Q: The target is a Zn-ribbon domain-containing OB-fold protein from Sphingomonadaceae, possibly a single domain of it: MIEASPKDLDAPYWAALEQGRLNLPTCKNCGVWHWPPVSRCAECDSWGLDWHDIPLEGEIFSWTRTWHPFGGTEGLEKPFVTVVVAIPAAGNRRLMGLLEGVADTAPVPIGAAVKGRVSHTRYGETEIPTILWHLAARDGDAQ

The starting minibinder is: GRYLLPGFVNLKELEKRDSIPIVPETADGNIFTVTFGKDKKEIEATAKDEDGKEYSATLKDFPRNDDIAFFDVEFEPLN

Predicted complex (target, then binder):
Amino acid sequence: MIEASPKDLDAPYWAALEQGRLNLPTCKNCGVWHWPPVSRCAECDSWGLDWHDIPLEGEIFSWTRTWHPFGGTEGLEKPFVTVVVAIPAAGNRRLMGLLEGVADTAPVPIGAAVKGRVSHTRYGETEIPTILWHLAARDGDAQ
Amino acid sequence: GRYLLPGFVNLKELEKRDSIPIVPETADGNIFTVTFGKDKKEIEATAKDEDGKEYSATLKDFPRNDDIAFFDVEFEPLN
């Protein structure tokens, strides 16, 4: 069996997103989480990945706000917030997405709890499955 | 210090242009001009702050498809 390319290695991630689920991998031998996936584990030098269903939950690690359009953002409302989310259930590996539900100038607290939903985001003429993150509800934030 | 800035680039747009500049605002209120370009087959990034100070950029890949590349860009000041 020939070794899969790096793009083929993330095929389970994309397939799960199309079904509304988040899948992330561990090394089949030592169980260390990897993201992006790798063909050979950096910890134990073994081959092979196991894929797991992971809750769409995490903590904001970093973010940027972009006010000015650039090519490929025609379908995004401005300003938009790009966020990196740490996933505690997956060894604190980090995922990218968009943060929704915040006012245009509101600060975004680093470390805040978020929940995600899978949607499709239009980047120019391309539409792909993405995770849209939102601040987790709190006692005072009930609808 | 270092900055860690999430971003993305549309690969079809990058094929049409030599580079794509974006102007993100960070959590600290800093504004950078981050320019994405190609070197051979690789995507590269450079960054400048409002004062023109330059930073080296290390791209951390995220999942992508044929048309969209997502990055977490780590910047370190150049001396």
């Amino acid at each position: 069996m020939i070794e899969a390319s790096p793009k083929d290695l993330d095929a389970p991630y994309w397939a799960a997103l199309e079904q509304g689920r988040l899948n992330l991998p561990t090394c089949k031998n030592c169980g260390v989480w990897h993201w992006p996936p790798v063909s050979r584990c950096a910890e134990c030098d073994s081959w092979g990945l196991d894929w797991h269903d992971i809750p769409l939950e995490g903590e904001i690690f970093s973010w940027t706000r972009t006010w000015h359009p650039f090519g490929g953002t025609e379908g995004l409302e401005k300003p938009f917030v790009t966020v990196v989310v740490a996933i505690p259930a997956a060894g604190n590996r980090r995922l990218m997405g968009l943060l929704e539900g915040v006012a245009d100038t509101a600060p975004v607290p680093i470390g805040a709890a978020v929940k995600g939903r899978v949607s499709h985001t239009r980047y120019g003429e391309t539409e792909i499955p993405t995770i849209l993150w939102h601040l987790a509800a709190r006692d005072g934030d009930a609808q | 210090g270092r900055y860690l800035l999430p971003g993305f680039v549309n690969l079809k747009e990058l094929e049409k242009r030599d580079s794509i500049p974006i102007v993100p605002e960070t959590a600290d209120g800093n504004i950078f001009t981050v320019t994405f370009g190609k070197d051979k087959k690789e995507i590269e990034a450079t960054a400048k702050d409002e004062d023109g100070k330059e930073y080296s950029a290390t791209l951390k890949d995220f999942p992508r498809n044929d048309d969209i590349a997502f990055f977490d860009v780590e910047f370190e000041p150049l001396n």

A: All structures and outcomes here are predicted by a model, and none has been checked by experiment.

Q: What does Leu4Tyr+Pro21Gly+Phe71Glu do to the binder?

A: It is far inferior by the score, and the model cannot place it reliably. In the parent sequence, strand residue Leu4 rests against target Phe61, while Pro21 and Phe71 graze target Phe70 and Met96. A charge in place of an aromatic ring could upset the fold, but no edit is isolated.

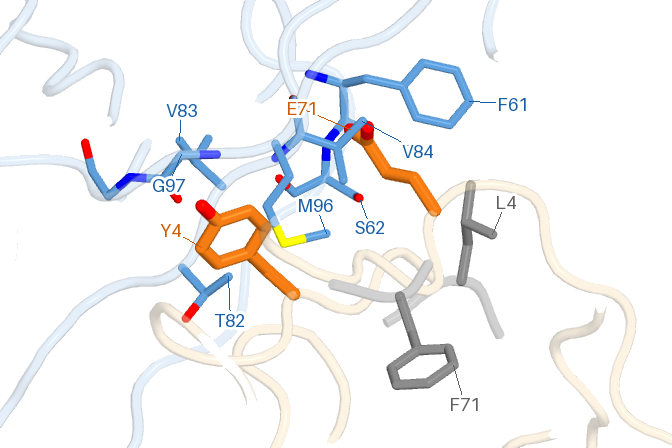
Leu4Tyr and Phe71Glu, overlaid on the parent's pose near target Phe61 and Met96, with old side chains gray, new ones orange and target residues blue. Dashes in these pictures mark polar contacts in a single prediction; the description keeps to bonds found in a majority of the models.

Q: What about Leu5Val+Asn65Arg, both in strands?

A: This mutant is predicted to stabilize the complex and becomes the parent sequence. Val5 keeps leucine's contact with target Thr64. Arg65 retains target Ile128 and also reaches Trp14, plausibly because its long side chain can lie along the ring. The credit belongs to the pair.

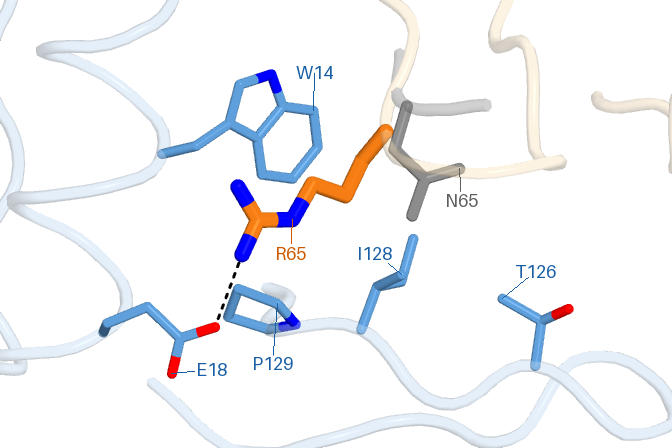
Asn65Arg with target Trp14, Glu18 and Ile128.

Q: How does Asn10Phe+Asp66Glu fare?

A: The score is essentially unchanged, so the parent sequence stays. In the first strand, Phe10 covers target Phe70, Gly71, Gly72 and Tyr123 more closely than asparagine does, while loop residue 66 trades target Ile128 for Thr126. The added contact brings no net gain.

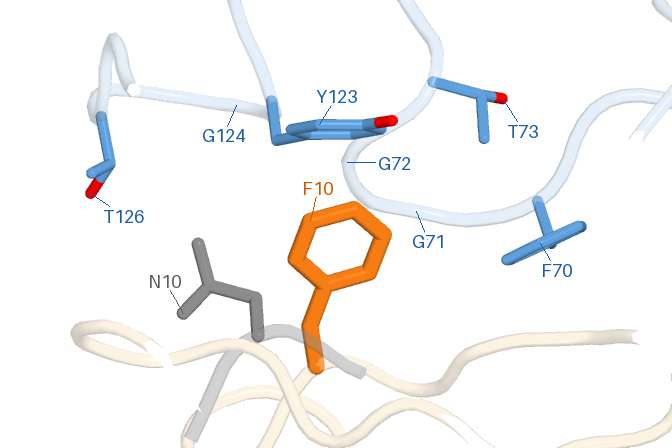
Asn10Phe with target Phe70, Gly71, Gly72 and Tyr123.

Q: And Val5Gln+Phe70Leu?

A: The pair is predicted to destabilize the complex severely, leaving no dependable pose. The binder's Phe70, in its last strand, normally sits against target Met96, Tyr123 and Ile128. Leucine may underfill that hydrophobic patch, or polar Gln5 may suit target Thr64 poorly.

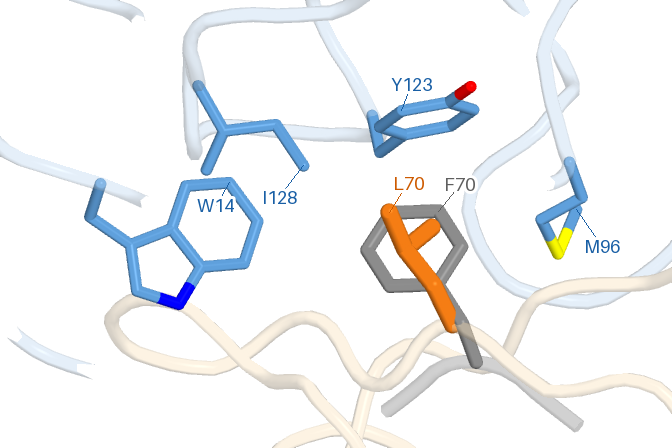
Phe70Leu with target Met96, Tyr123 and Ile128.

Q: What happens with Pro63Met?

A: It is superior by the score and is carried forward. Proline at this strand position contacts target Trp35, whereas methionine reaches the helix residues Tyr13 and Trp14. A flexible, nonpolar side chain probably fits well among these aromatic rings.

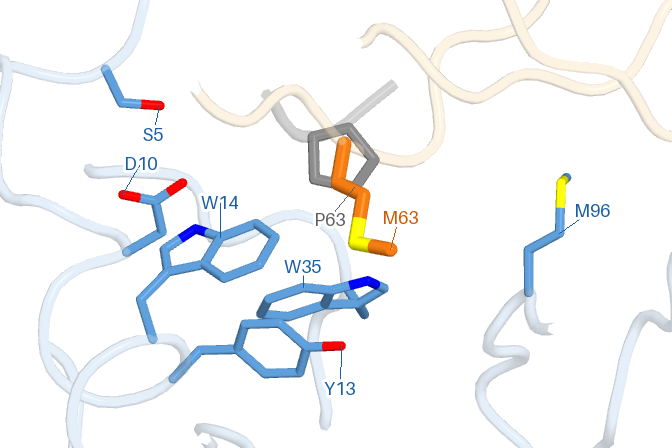
Pro63Met with target Tyr13, Trp14 and Trp35.

Q: How about Phe62Tyr+Arg65Ser, in that same strand?

A: By the score it is much inferior, and its placement is uncertain. In the parent sequence, Phe62 nestles against target Val84, Arg94, Leu95 and Met96. The added hydroxyl may not fit there, and serine is probably too short to replace Arg65 against target Trp14.

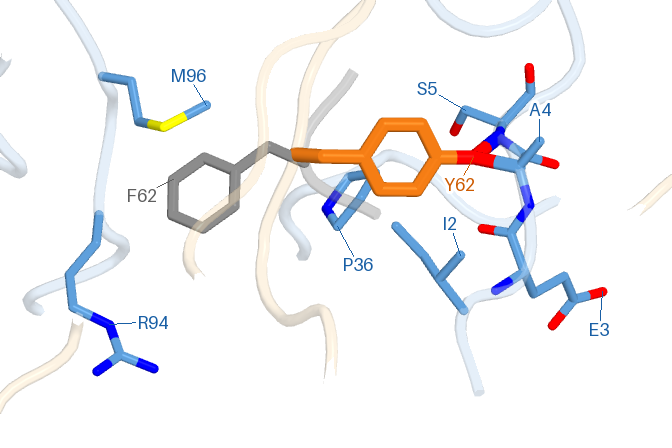
Phe62Tyr with target Pro36, Arg94 and Met96.

Q: What does Asn10Ser do alone?

A: It is predicted to destabilize the complex and is set aside. Asn10 hydrogen-bonds to the backbone of target Tyr123 in this comparison, while the shorter serine only brushes Gly71. Losing that bond without compensating contact is a likely cost.

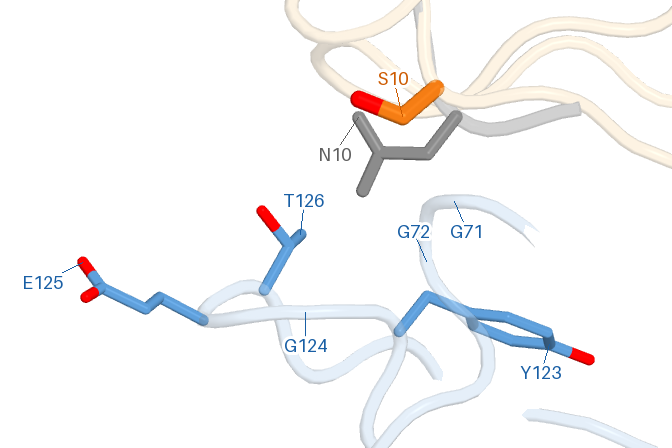
Asn10Ser with target Gly71 and Tyr123.

Q: And Phe62Leu+Arg65Met+Asp67Glu?

A: This mutant is far inferior by the score, with no trustworthy pose. It removes the ring beside target Met96, the arginine beside target Trp14, and the loop aspartate that hydrogen-bonds to target Thr126. Any of these could matter.

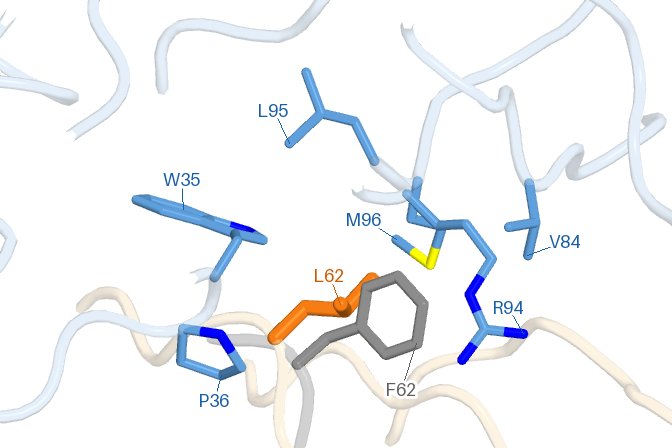
Phe62Leu with target Val84, Arg94, Leu95 and Met96.

Q: What follows from Phe71Met+Asp72Pro, in the last strand?

A: Strong destabilization of the complex is predicted. Both positions touch the target only lightly before and after, around Val84 and Met96, but binder Phe62 loses target Val84 and Arg94. Proline lacks a backbone NH and may distort the strand.

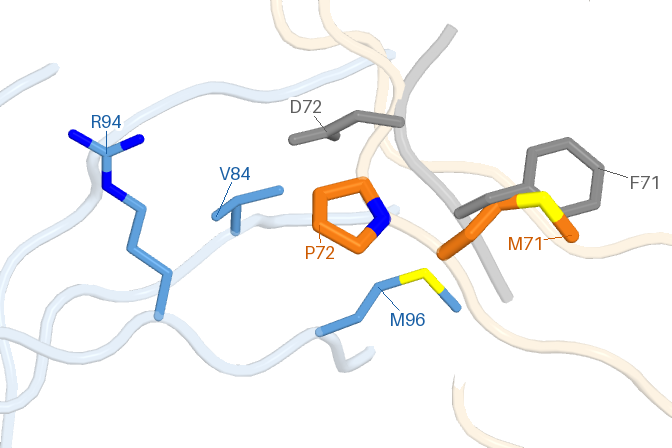
Phe71Met and Asp72Pro with target Val84, Arg94 and Met96.

Q: How does Gly7Leu+Leu59Ile compare?

A: Superior by the score, it becomes the parent sequence. Gly7 grazes target Met96, and leucine adds light contact with Thr64 and Thr82, while position 59 has no lasting contact either way. These small changes explain little, though both new residues generally favor strands like those they occupy.

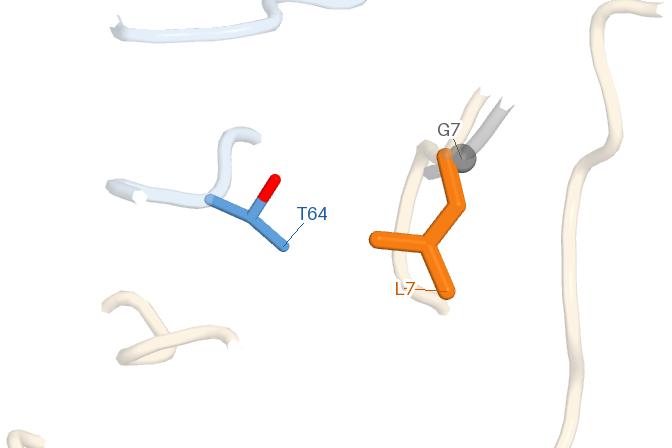
Gly7Leu with target Thr64.

Q: What about Asn10Ser+Pro24His?

A: It is predicted to destabilize the complex greatly. Ser10 again gives up the bond to target Tyr123, while His24 keeps proline's contact with target Thr64. Serine alone cost less earlier, so losing proline's rigidity in this loop may add to the damage.

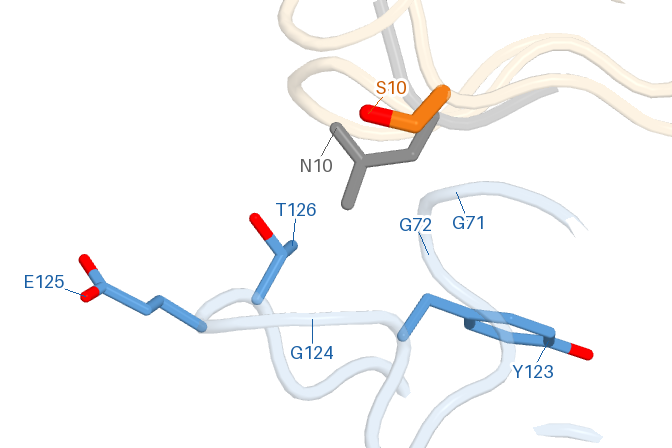
Asn10Ser with target Gly71, Gly72 and Tyr123.

Q: And Asn10Ser+Ala27Arg+Phe62Gln?

A: The trio is predicted to stabilize the complex, and all three edits are kept. Ser10 still lacks the bond to target Tyr123, and strand residue 27 moves from target Trp63 to Ile110. Gln62 keeps target Leu95 and Met96, trades Arg94 for Trp35, and hydrogen-bonds to the Met96 backbone, which phenylalanine's ring cannot do. Binder Glu25 also gains a salt bridge to target Arg65. The other two edits probably outweigh the serine.

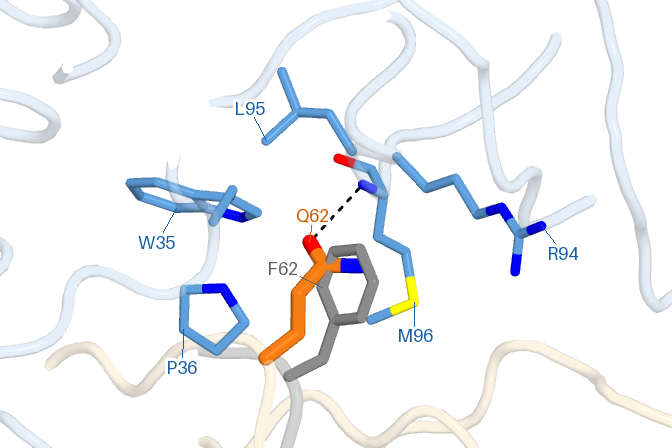
Phe62Gln with target Trp35, Leu95 and Met96.

Q: What does Val23Pro+Thr26Ala do?

A: The score rates it far inferior. Loop residue Pro23 sits closer against target Thr66 than valine does, but strand residue Ala26 lacks the hydroxyl that bonds to the backbone of target Trp63. Binder Pro6 also loses its backbone bond to target Thr64, suggesting a loosened edge.

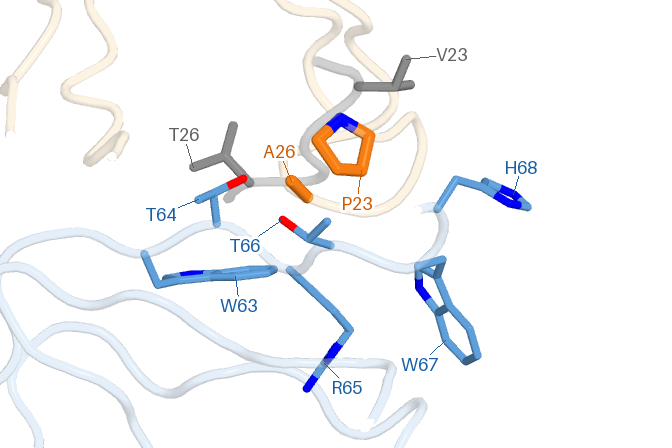
Val23Pro and Thr26Ala with target Trp63, Thr64 and Thr66.

Q: How about Leu4Ile+Glu50Lys?

A: It is about level by the score and is not adopted. Ile4 preserves the backbone bond to target Ser62 and adds contact with Phe61, while loop position 50 stays off the interface. Binder Gln62 switches its hydrogen bonding from target Met96 to Trp35 and Arg94.

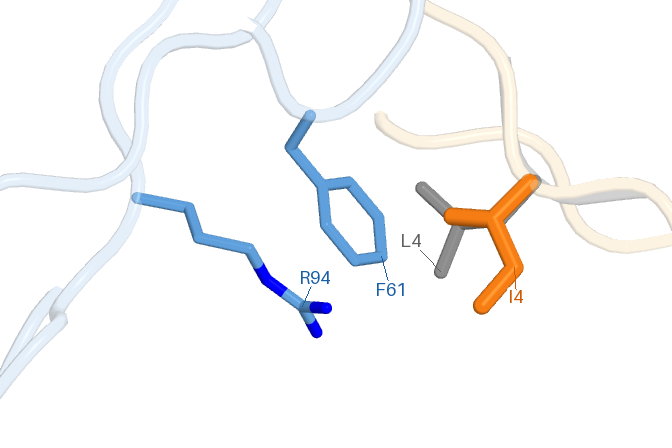
Leu4Ile with target Phe61 and Arg94.

Q: And Val9Leu+Thr26Ala?

A: A large destabilization of the complex is predicted. In the first strand, Leu9 just reaches target Tyr123, which valine does not. Ala26 lies against target Trp63 without threonine's hydrogen bond. Both mutants with Ala26 fare badly, which implicates the hydroxyl without isolating it.

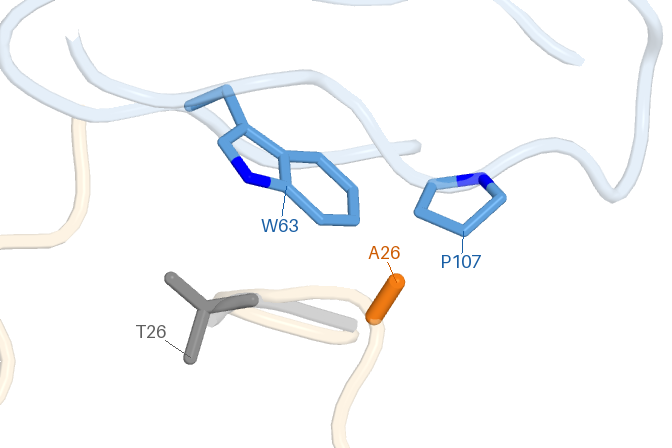
Thr26Ala near target Trp63 and Pro107, with the parent overlaid on the mutant's pose.

Q: What about Leu4Ile+Val23Pro?

A: This mutant is much inferior by the score. Ile4 keeps its bond to target Ser62, but Pro23 loses valine's light contact with target Arg65, Thr66 and His68, and binder Thr26 loses its bond to target Trp63. Ile4 appeared tolerated before, so proline is the likelier cause.

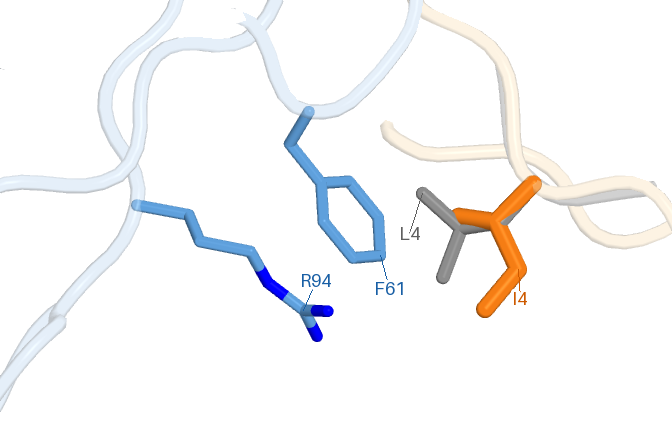
Leu4Ile with target Phe61 and Arg94.

Q: Which design is best overall?

A: The one carrying Leu5Val+Gly7Leu+Asn10Ser+Ala27Arg+Leu59Ile+Phe62Gln+Pro63Met+Asn65Arg is far superior to the start by the score, and its interface is predicted with confidence: GRYLVPLFVSLKELEKRDSIPIVPETRDGNIFTVTFGKDKKEIEATAKDEDGKEYSATIKDQMRRDDIAFFDVEFEPLN

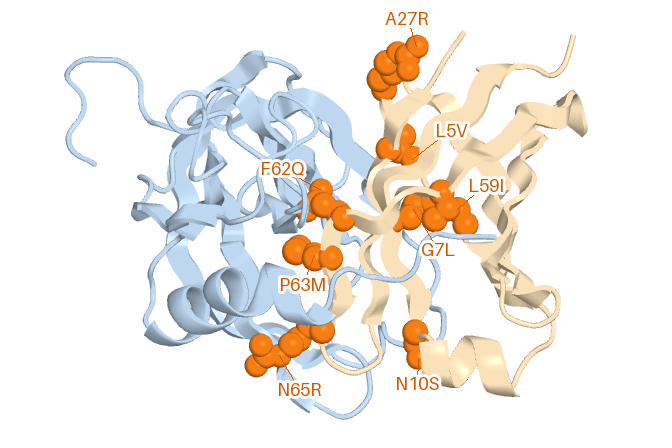
The final complex, with the target pale blue, the binder pale orange and side chains that differ from the start as orange spheres.

Q: What does this target want from a binder?

A: The predictions favor hydrogen bonds along the target strand from Ser62 to Arg65, made by the backbones of binder Leu4, Pro6 and Glu25 and the hydroxyl of Thr26. Nonpolar side chains surround them: binder Pro6 against target Val84 and Met96, Phe8 against target Phe70 and Phe80, and Phe70 against target Met96 and Tyr123.

Near target Trp14 and Trp35, they favor long side chains: methionine at binder position 63, the only gain traced to a single edit, and arginine at 65, which also forms a salt bridge with target Glu18 in the final model. Position 62 accommodates glutamine, which offers both packing and a hydrogen bond.

They disfavor Ser10 on its own, and mutants that introduce proline at 23 or 72, remove Thr26 or Pro24, or replace Phe70, Phe71 or Arg65, although those losses all come from combined edits.